# Minibinder mutations against a 2Fe-2S ferredoxin-type protein

The target is a 2Fe-2S ferredoxin-type domain-containing protein from Pseudomonadota.

Target sequence: MATVLFVEASGAEHRIDVPTGENLMRAALNEGLDGMVGECGGGLACATCHCYVEEDWADRLPAPAQTELDMLECTASERRPSSRLGCQIIASDALDGLVVHLPAAQY

Starting binder: SKKRMLLIRRLQFERIKNLSKSKIVRILKIMVTGLFGSPAFDREDLEYQREAIDLFLNFIREQKLSKKETLEVLGNEDFLESYRKVEKSR

Here is the predicted structure of the unmutated complex.
């Protein structure tokens, strides 16, 4: 279980309890958040689950695989060093308190 | 929705068209696998399959990928199955 803070581009904040093993894209979609699309359902093929991991957390996540890095070239919003695809961030106790910022557009 | 997925792909192609060919090939392979291999891909809608196939083929042509590069991108079994269905229907 991890409680994750999702900050929408508007500044609206959503604290979501994410079960261990669930990805952040799915969690955001289940809660109906604006700013998360996930058109491919988490298959790492659409880049519509783009988020920015808050700086304090960047080194506490597993490094993205090359396939994620390649797909980050496709995001509608600006790619930053903090960019991740939310379908690739899997909740665990280690991620309790994670903060991610959602971009203004996913396509 | 099926139309939204194709729109997303079209917009993504515009974003990546100036990348190196090696990176374009890697990204296209991921996209082909993810679209044609998805449980959500409508294998009963022949028009949708045709549109999806044409979207990739047109982009590959525009990027002037070699025969080897094209086979690398399109050598996915789910893509080939859809391609054969569409070609039989022409």
């Amino acid at each position: 279980m991890a409680t994750v803070l999702f900050v929408e581009a508007s500044g609206a904040e959503h604290r979501i309890d994410v079960p261990t093993g669930e990805n952040l894209m799915r969690a955001a979609l289940n809660e109906g958040l604006d700013g998360m699309v996930g058109e491919c359902g988490g298959g790492l093929a659409c880049a519509t689950c783009h988020c920015y991991v808050e700086e304090d957390w960047a080194d506490r996540l597993p490094a993205p695989a090359q396939t994620e890095l390649d797909m980050l070239e496709c995001t509608a919003s600006e790619r930053r060093p903090s960019s991740r695809l939310g379908c690739q961030i899997i909740a665990s106790d280690a991620l309790d308190g994670l903060v991610v910022h959602l971009p203004a557009a996913q396509y | 929705s099926k139309k939204r997925m194709l729109l997303i792909r079209r917009l993504q192609f515009e974003r990546i068209k100036n990348l190196s060919k090696s990176k374009i090939v890697r990204i296209l392979k991921i996209m082909v696998t993810g679209l044609f291999g998805s449980p959500a891909f409508d294998r009963e809608d022949l028009e949708y399959q045709r549109e999806a196939i044409d979207l990739f083929l047109n982009f590959i042509r525009e990027q002037k990928l070699s025969k080897k590069e094209t086979l690398e991108v399109l050598g996915n079994e789910d893509f080939l199955e859809s391609y054969r269905k569409v070609e039989k229907s022409r």

None of these binders has been made or tested, and all structures and binding effects are computed predictions.

## Around the target's Glu39 and Glu73

Round 1 applies Arg4Pro/Lys23Pro to the starting binder, the first incumbent. Arg4, in helix 1, forms a salt bridge with the target's Glu39 and lies against Tyr107, while Lys23, in helix 2, pairs with the target's Glu73. With both prolines present, the binder's predicted hold loosens greatly, and the incumbent stays. The complex cannot be modelled reliably. Proline lacks both the positive charge and a backbone NH, so lost pairing and distorted helices are plausible causes.

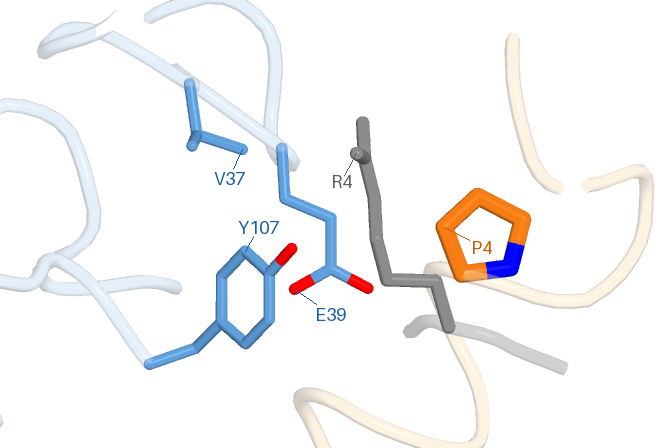
Arg4Pro near Val37, Glu39 and Tyr107, with the old side chain in gray, the new one in orange and target residues in blue. The close-ups each come from a single predicted structure, whose polar contacts are dashed; the discussion ignores those that don't recur across predictions.

Round 2 tests Leu19Tyr, at a binder loop residue that rests on the target's Glu73. The mutation weakens predicted binding and is dropped. Tyrosine keeps the contact and adds a hydrogen bond to the Glu73 backbone, but the binder's Lys23 and Ile27 lose their salt bridge and packing, respectively, with that glutamate. The larger ring may disturb the local fit by more than its new bond repays.

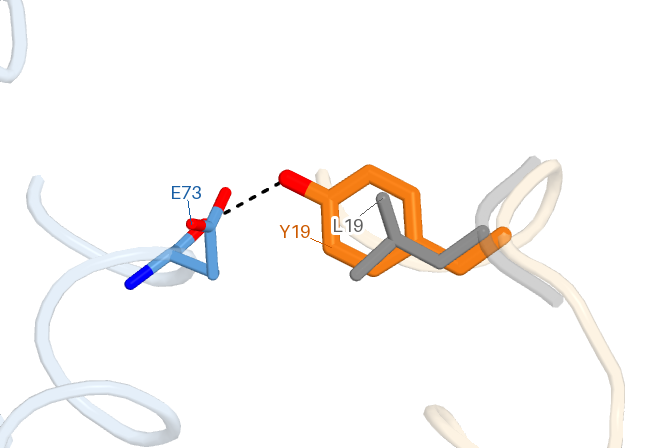
Leu19Tyr beside the target's Glu73.

Round 3 introduces Ile27Asn/Ile30Leu in helix 2. Ile27 sits against the target's Asp70, Glu73 and Cys74, and Ile30 against Thr67 and Met71. The pair pushes predicted binding sharply downward and is rejected. Asn27 only grazes the target, and Leu30 retains Met71 alone. Helix 1 gains some contacts, but Ser1 and Arg4 both let go of the target's Glu39. Poorer nonpolar packing along helix 2 may shift the whole binder, although the two mutations are not separated.

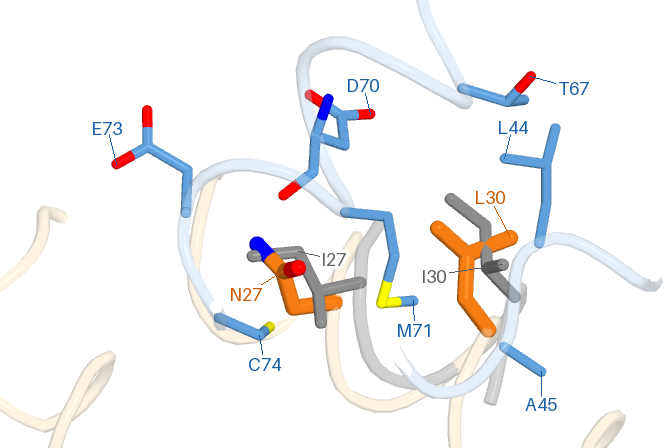
Ile27Asn/Ile30Leu with the target's Leu44, Ala45, Thr67, Asp70, Met71, Glu73 and Cys74.

## The target's Ala45 loop, Tyr107 and the binder's periphery

Round 4 makes Arg9Ile in helix 1, where the arginine donates a hydrogen bond to the backbone of the target's Ala45. The mutation appears to boost predicted binding, and this design becomes the incumbent. Ile9 makes no lasting contact itself. Instead, the binder's Met5 now reaches the target's Ala45 and Cys46, and Leu7 meets Tyr107, while Ile16 slips off Cys74. Removing a long, charged side chain may let helix 1 settle more closely onto the target.

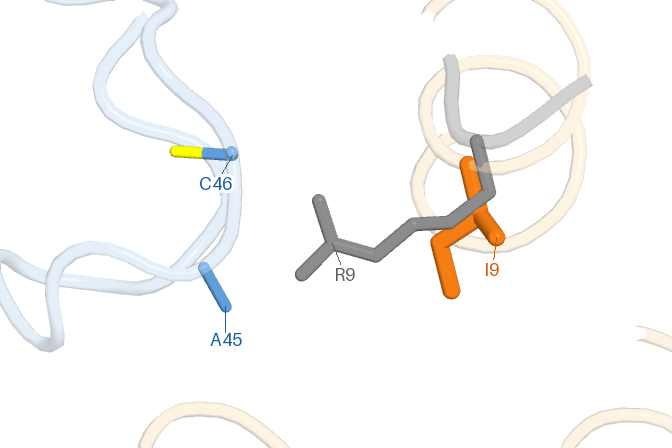
Arg9Ile near the target's Ala45 and Cys46.

Round 5 combines Arg4Tyr/Leu11Ile. Both original residues lie against the target's Tyr107, and Arg4 also pairs with Glu39. Owing to these mutations, the modelled complex weakens substantially, and the incumbent stands. Tyr4 still touches Glu39 but has no charge to pair with it, and it leaves Tyr107. Ile11 scarcely reaches that ring, and the binder's Leu7 loses it too. The lost salt bridge and the exposed target tyrosine may both contribute.

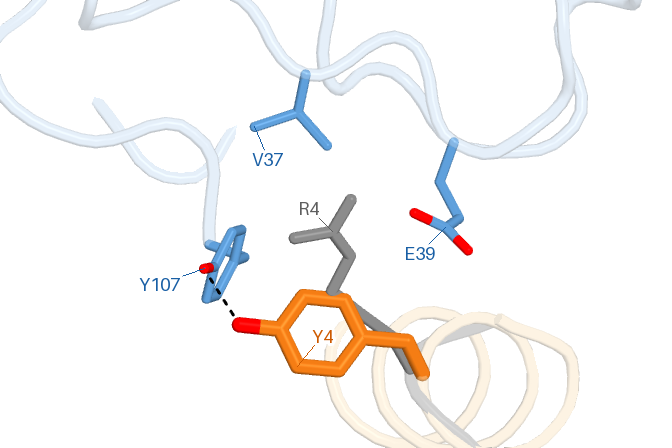
Arg4Tyr with the target's Val37, Glu39 and Tyr107.

Round 6 tests Met31Lys in helix 2, where methionine contacts the target's Met71. So edited, the binder is predicted to bind about as strongly, and the mutation is not kept. Lysine preserves the contact, probably through its aliphatic stem, and adds a hydrogen bond to the target's Ala45 backbone. The binder's Ile16 regains Cys74, but Leu7 loses Tyr107, and Ile8 and Gln12 no longer pack against Cys46. These gains and losses seem to cancel.

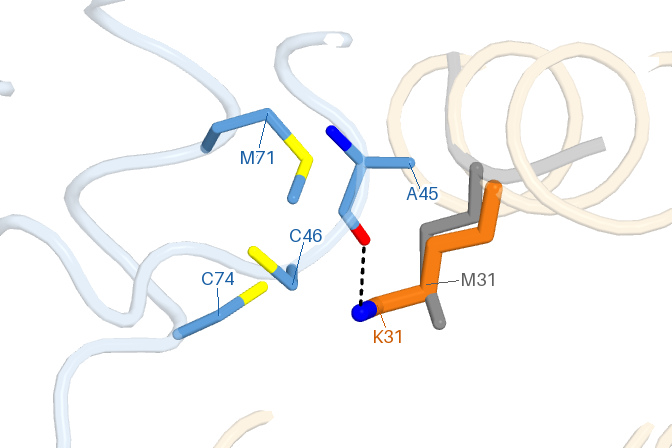
Met31Lys among the target's Ala45, Cys46, Met71 and Cys74.

Round 7 makes Ala52Val in helix 3, at a position with no persistent target contact. With valine present, the predicted hold is essentially unchanged, and the incumbent remains. Val52 also stays clear of the target. The binder's Met5 loses its contacts with Ala45 and Cys46 at no evident cost, which cautions against reading too much into any single contact.

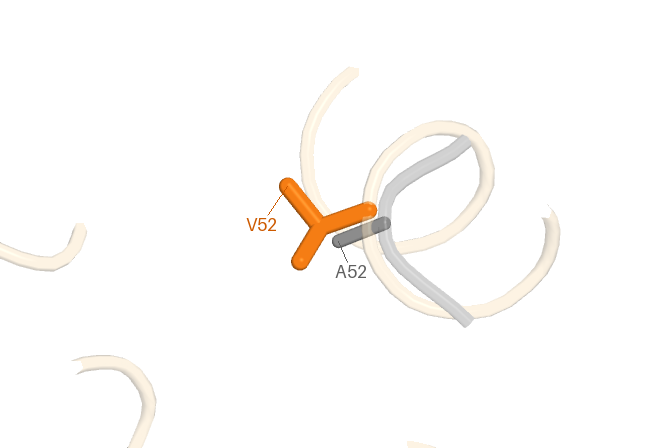
Ala52Val, with no target residue close enough to be drawn.

## The binder's N-terminus and the facing helices

Round 8 pairs Ser1Lys/Ile27Phe. The backbone of Ser1 hydrogen-bonds to the target's Glu39, and Ile27 lies against the target helix carrying Asp70 and Glu73. What the pair does to predicted binding is weaken it severely, so it is discarded. No dependable binding arrangement emerges, and contacts therefore cannot explain the result. Position 27 may need a medium-sized aliphatic group, consistent with the asparagine variant, but neither substitution there is tested alone.

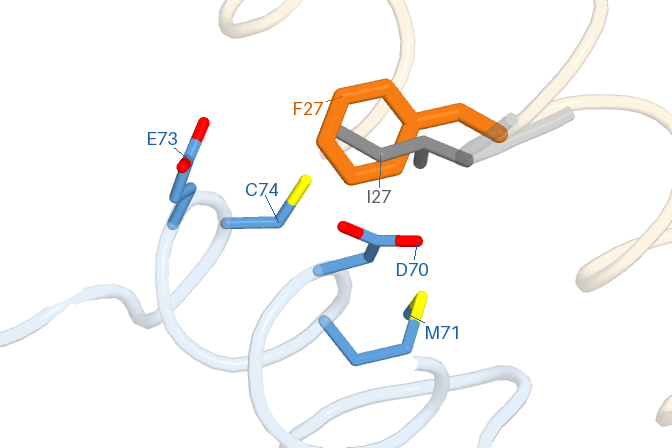
Ile27Phe facing the target's Asp70, Met71, Glu73 and Cys74.

Round 9 introduces Gln12Phe/Ile30Lys. Gln12, in helix 1, hydrogen-bonds to the backbone of the target's Cys46 and touches Cys74. Ile30 now contacts the target's Leu44, Thr67, Asp70 and Met71. Together the mutations drive predicted binding far downward, and neither is retained. Phe12 packs against Cys46, Ala47 and Cys74 but cannot make the hydrogen bond. Lys30 bonds to the Gly43 backbone and keeps Leu44, yet leaves the target helix. The binder's Arg4 and Met5 also lose packing. Exchanging a polar group for a nonpolar one at one site, and the reverse at the other, probably mismatches the surface.

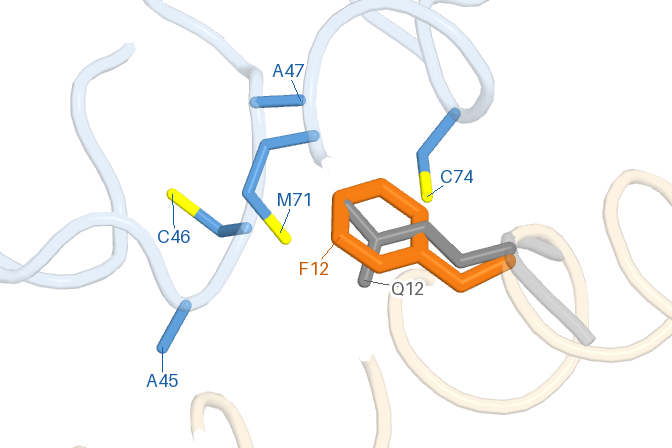
Gln12Phe with the target's Ala45, Cys46, Ala47, Met71 and Cys74.

Round 10 tests Ser1Tyr alone, at the terminal residue whose backbone bonds to the target's Glu39. The mutation appears to compromise predicted binding, and serine stays. Tyr1 only brushes Glu39, and the hydrogen bond is gone. Because that bond comes from the main chain, the effect is probably indirect: a large side chain may reposition the terminus, as could also apply to the earlier lysine.

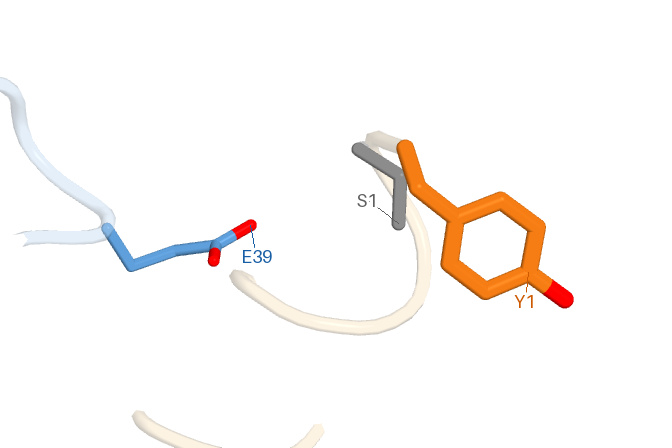
Ser1Tyr beside the target's Glu39.

Round 11 makes Gly34Ala in helix 2, where glycine just skims the target's Gly43 and Ala45. With the added methyl group, the modelled complex weakens, and the incumbent is kept. Ala34 packs against Ala45, but the binder's Ile30 loses the target's Leu44. Alanine usually favors a helix more than glycine does, yet here even a methyl may hold the helix away from the target loop.

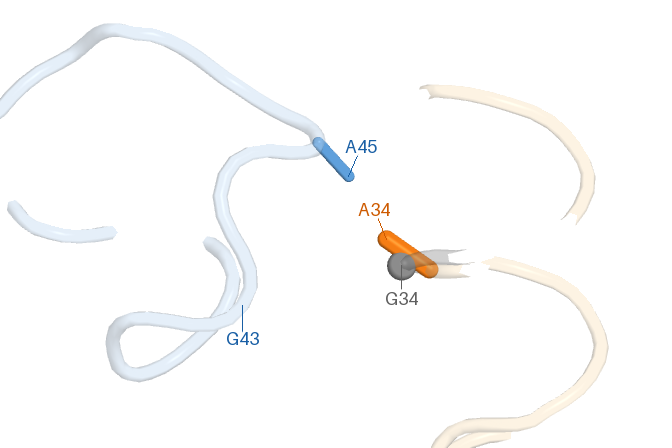
Gly34Ala next to the target's Gly43 and Ala45.

## Around the target's Cys46, Met71 and Cys74

Round 12 combines Gln12Asn/Lys88Arg. Gln12 bonds to the backbone of the target's Cys46 and packs against Cys46 and Cys74, whereas Lys88, in helix 5, has no stable target contact. The edited binder is predicted to bind more strongly and becomes the incumbent, carrying both mutations along with Arg9Ile. Asn12 hydrogen-bonds to the backbones of both Ala45 and Cys46 and still touches Cys74. The binder's Met31 gains Ala45, while Ile27 loses Cys74. The shorter amide plausibly fits the loop backbone better. Arg88 remains off the interface, but its contribution cannot be excluded.

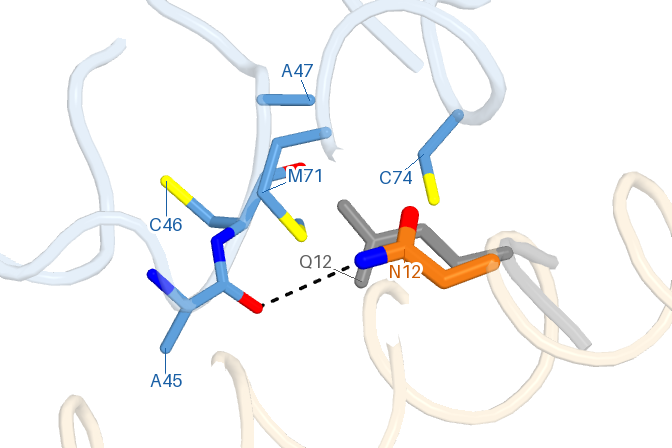
Gln12Asn with the target's Ala45, Cys46, Ala47, Met71 and Cys74.

Round 13 tests Ile16Val in helix 1, where isoleucine now makes only glancing contact with the target's Glu73 and Cys74. With valine in place, the predicted hold stays about the same, and the incumbent is unchanged. Val16 rests on Glu73, and no other contacts shift. This marginal position seems to accept either branched side chain.

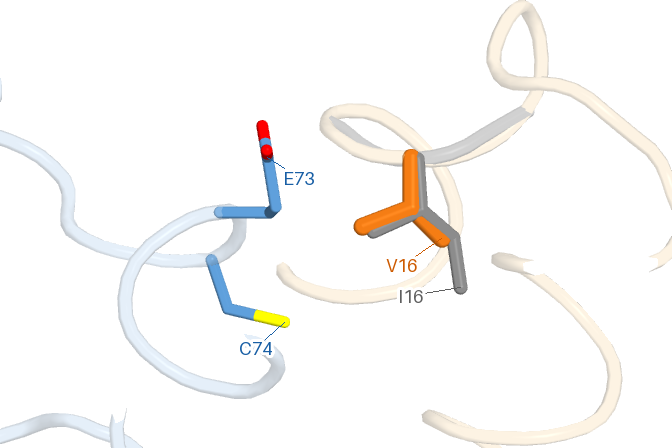
Ile16Val near the target's Glu73 and Cys74.

Round 14 makes Ile30Phe, at a residue that spans the target's Leu44, Thr67 and Met71. The effect on predicted binding is a large weakening, and isoleucine is retained. Phe30 touches Thr67 and Asp70 but leaves Leu44 and Met71, and the binder's Met5 loses Cys40, Ala45 and Cys46. Being hydrophobic is evidently not enough. The site probably needs isoleucine's compact, branched shape, a reading that also fits the leucine and lysine variants.

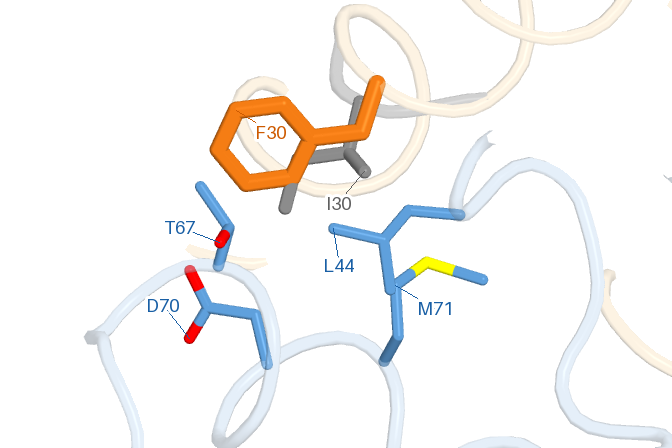
Ile30Phe among the target's Leu44, Thr67, Asp70 and Met71.

## The target's Cys40 loop and acidic helix

Round 15 introduces Met5Tyr/Ile8Leu in helix 1. Met5 covers the target's Glu39, Cys40, Ala45 and Cys46, and Ile8 contacts Glu39, Cys46, Thr48 and Tyr107. The pair sends predicted binding steeply downward and is not adopted. Both new residues lose Cys46, and Tyr5 also loses Ala45. The binder's Asn12 gives up its bond to Ala45, while Arg4 and Leu7 lose packing on Glu39 and Tyr107, respectively. A rigid ring or altered branching may keep helix 1 from seating fully.

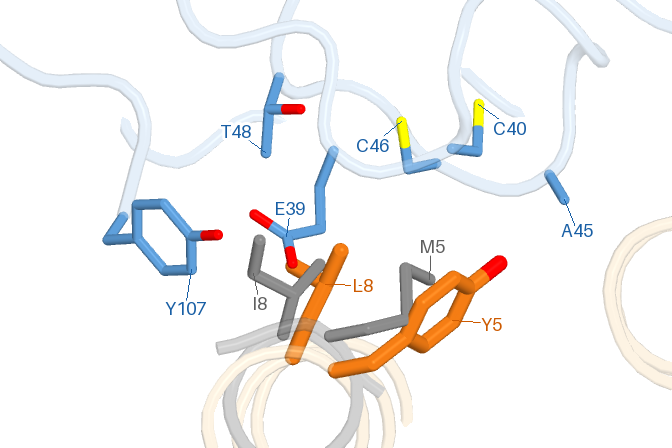
Met5Tyr/Ile8Leu with the target's Glu39, Cys40, Ala45, Cys46, Thr48 and Tyr107.

Round 16 tests Lys23Glu, reversing the charge of a residue that packs against the target's Glu73 and forms a salt bridge with it. The mutation appears roughly neutral for predicted binding, and lysine stays. Glu23 places a negative charge close to Glu73, while the binder's Ile30 gains contact with Asp70. The contacts do not readily explain this tolerance, though water may screen the charges. The salt bridge seems dispensable, so its loss alone is unlikely to account for rounds 1 and 2.

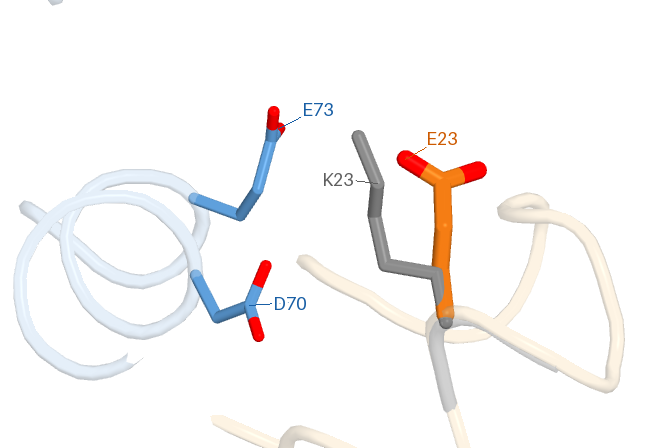
Lys23Glu near the target's Asp70 and Glu73.

Round 17 makes Met5Asn, replacing the side chain that lies across the target's Glu39, Cys40, Ala45 and Cys46. Owing to this mutation, the modelled complex weakens greatly, and methionine is kept. Asn5 hardly reaches even Glu39. The binder's Leu7 also loses Tyr107, and Met31 loses Ala45. Taken with the tyrosine variant, this suggests that the loop needs a long, flexible, nonpolar partner.

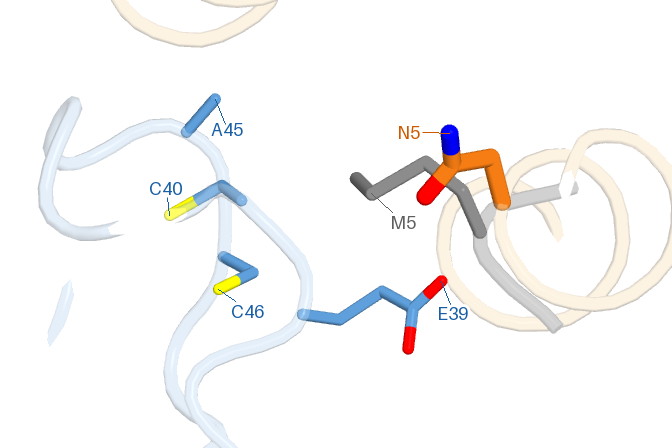
Met5Asn facing the target's Glu39, Cys40, Ala45 and Cys46.

## The resulting interface

The best design is the incumbent from round 12, carrying Arg9Ile/Gln12Asn/Lys88Arg. It is predicted to bind far better than the starting binder, and its interface is modelled with confidence.

Final binder: SKKRMLLIIRLNFERIKNLSKSKIVRILKIMVTGLFGSPAFDREDLEYQREAIDLFLNFIREQKLSKKETLEVLGNEDFLESYRKVERSR

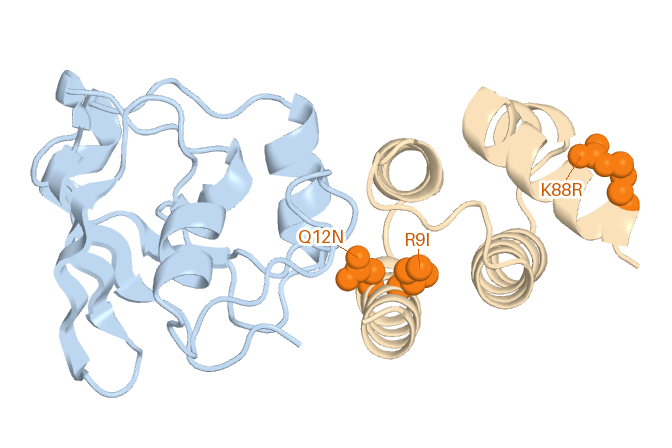
The whole final complex, with the target in pale blue, the binder in pale orange and side chains that differ from the start as orange spheres.

The predictions favor two binder helices fitted closely against the target's Glu39 to Cys46 loop, its Thr67 to Cys74 helix and Tyr107. On helix 1, they favor flexible, nonpolar methionine at position 5 and isoleucine over arginine at position 9. Evidence from paired mutations also supports a short amide at position 12 to bond with the loop backbone, arginine at position 4 to pair with Glu39, and the aliphatic Ile8 and Leu11 against Tyr107.

On helix 2, they favor isoleucine at position 30, probably also at 27, and glycine at 34, where the loop passes close. Small serine is preferred at position 1 and leucine at 19. The binder's Arg15 and Arg26 engage the target's Cys74 backbone and Asp70, but their importance is untested. Positions 16, 23, 31 and 52 each tolerate a substitution without predicted gain.

The predictions argue against prolines in the contact helices, aromatic rings in the closely fitted positions, and polar replacements for the central nonpolar residues. They also give little reward for a new hydrogen bond that comes at the expense of neighboring packing.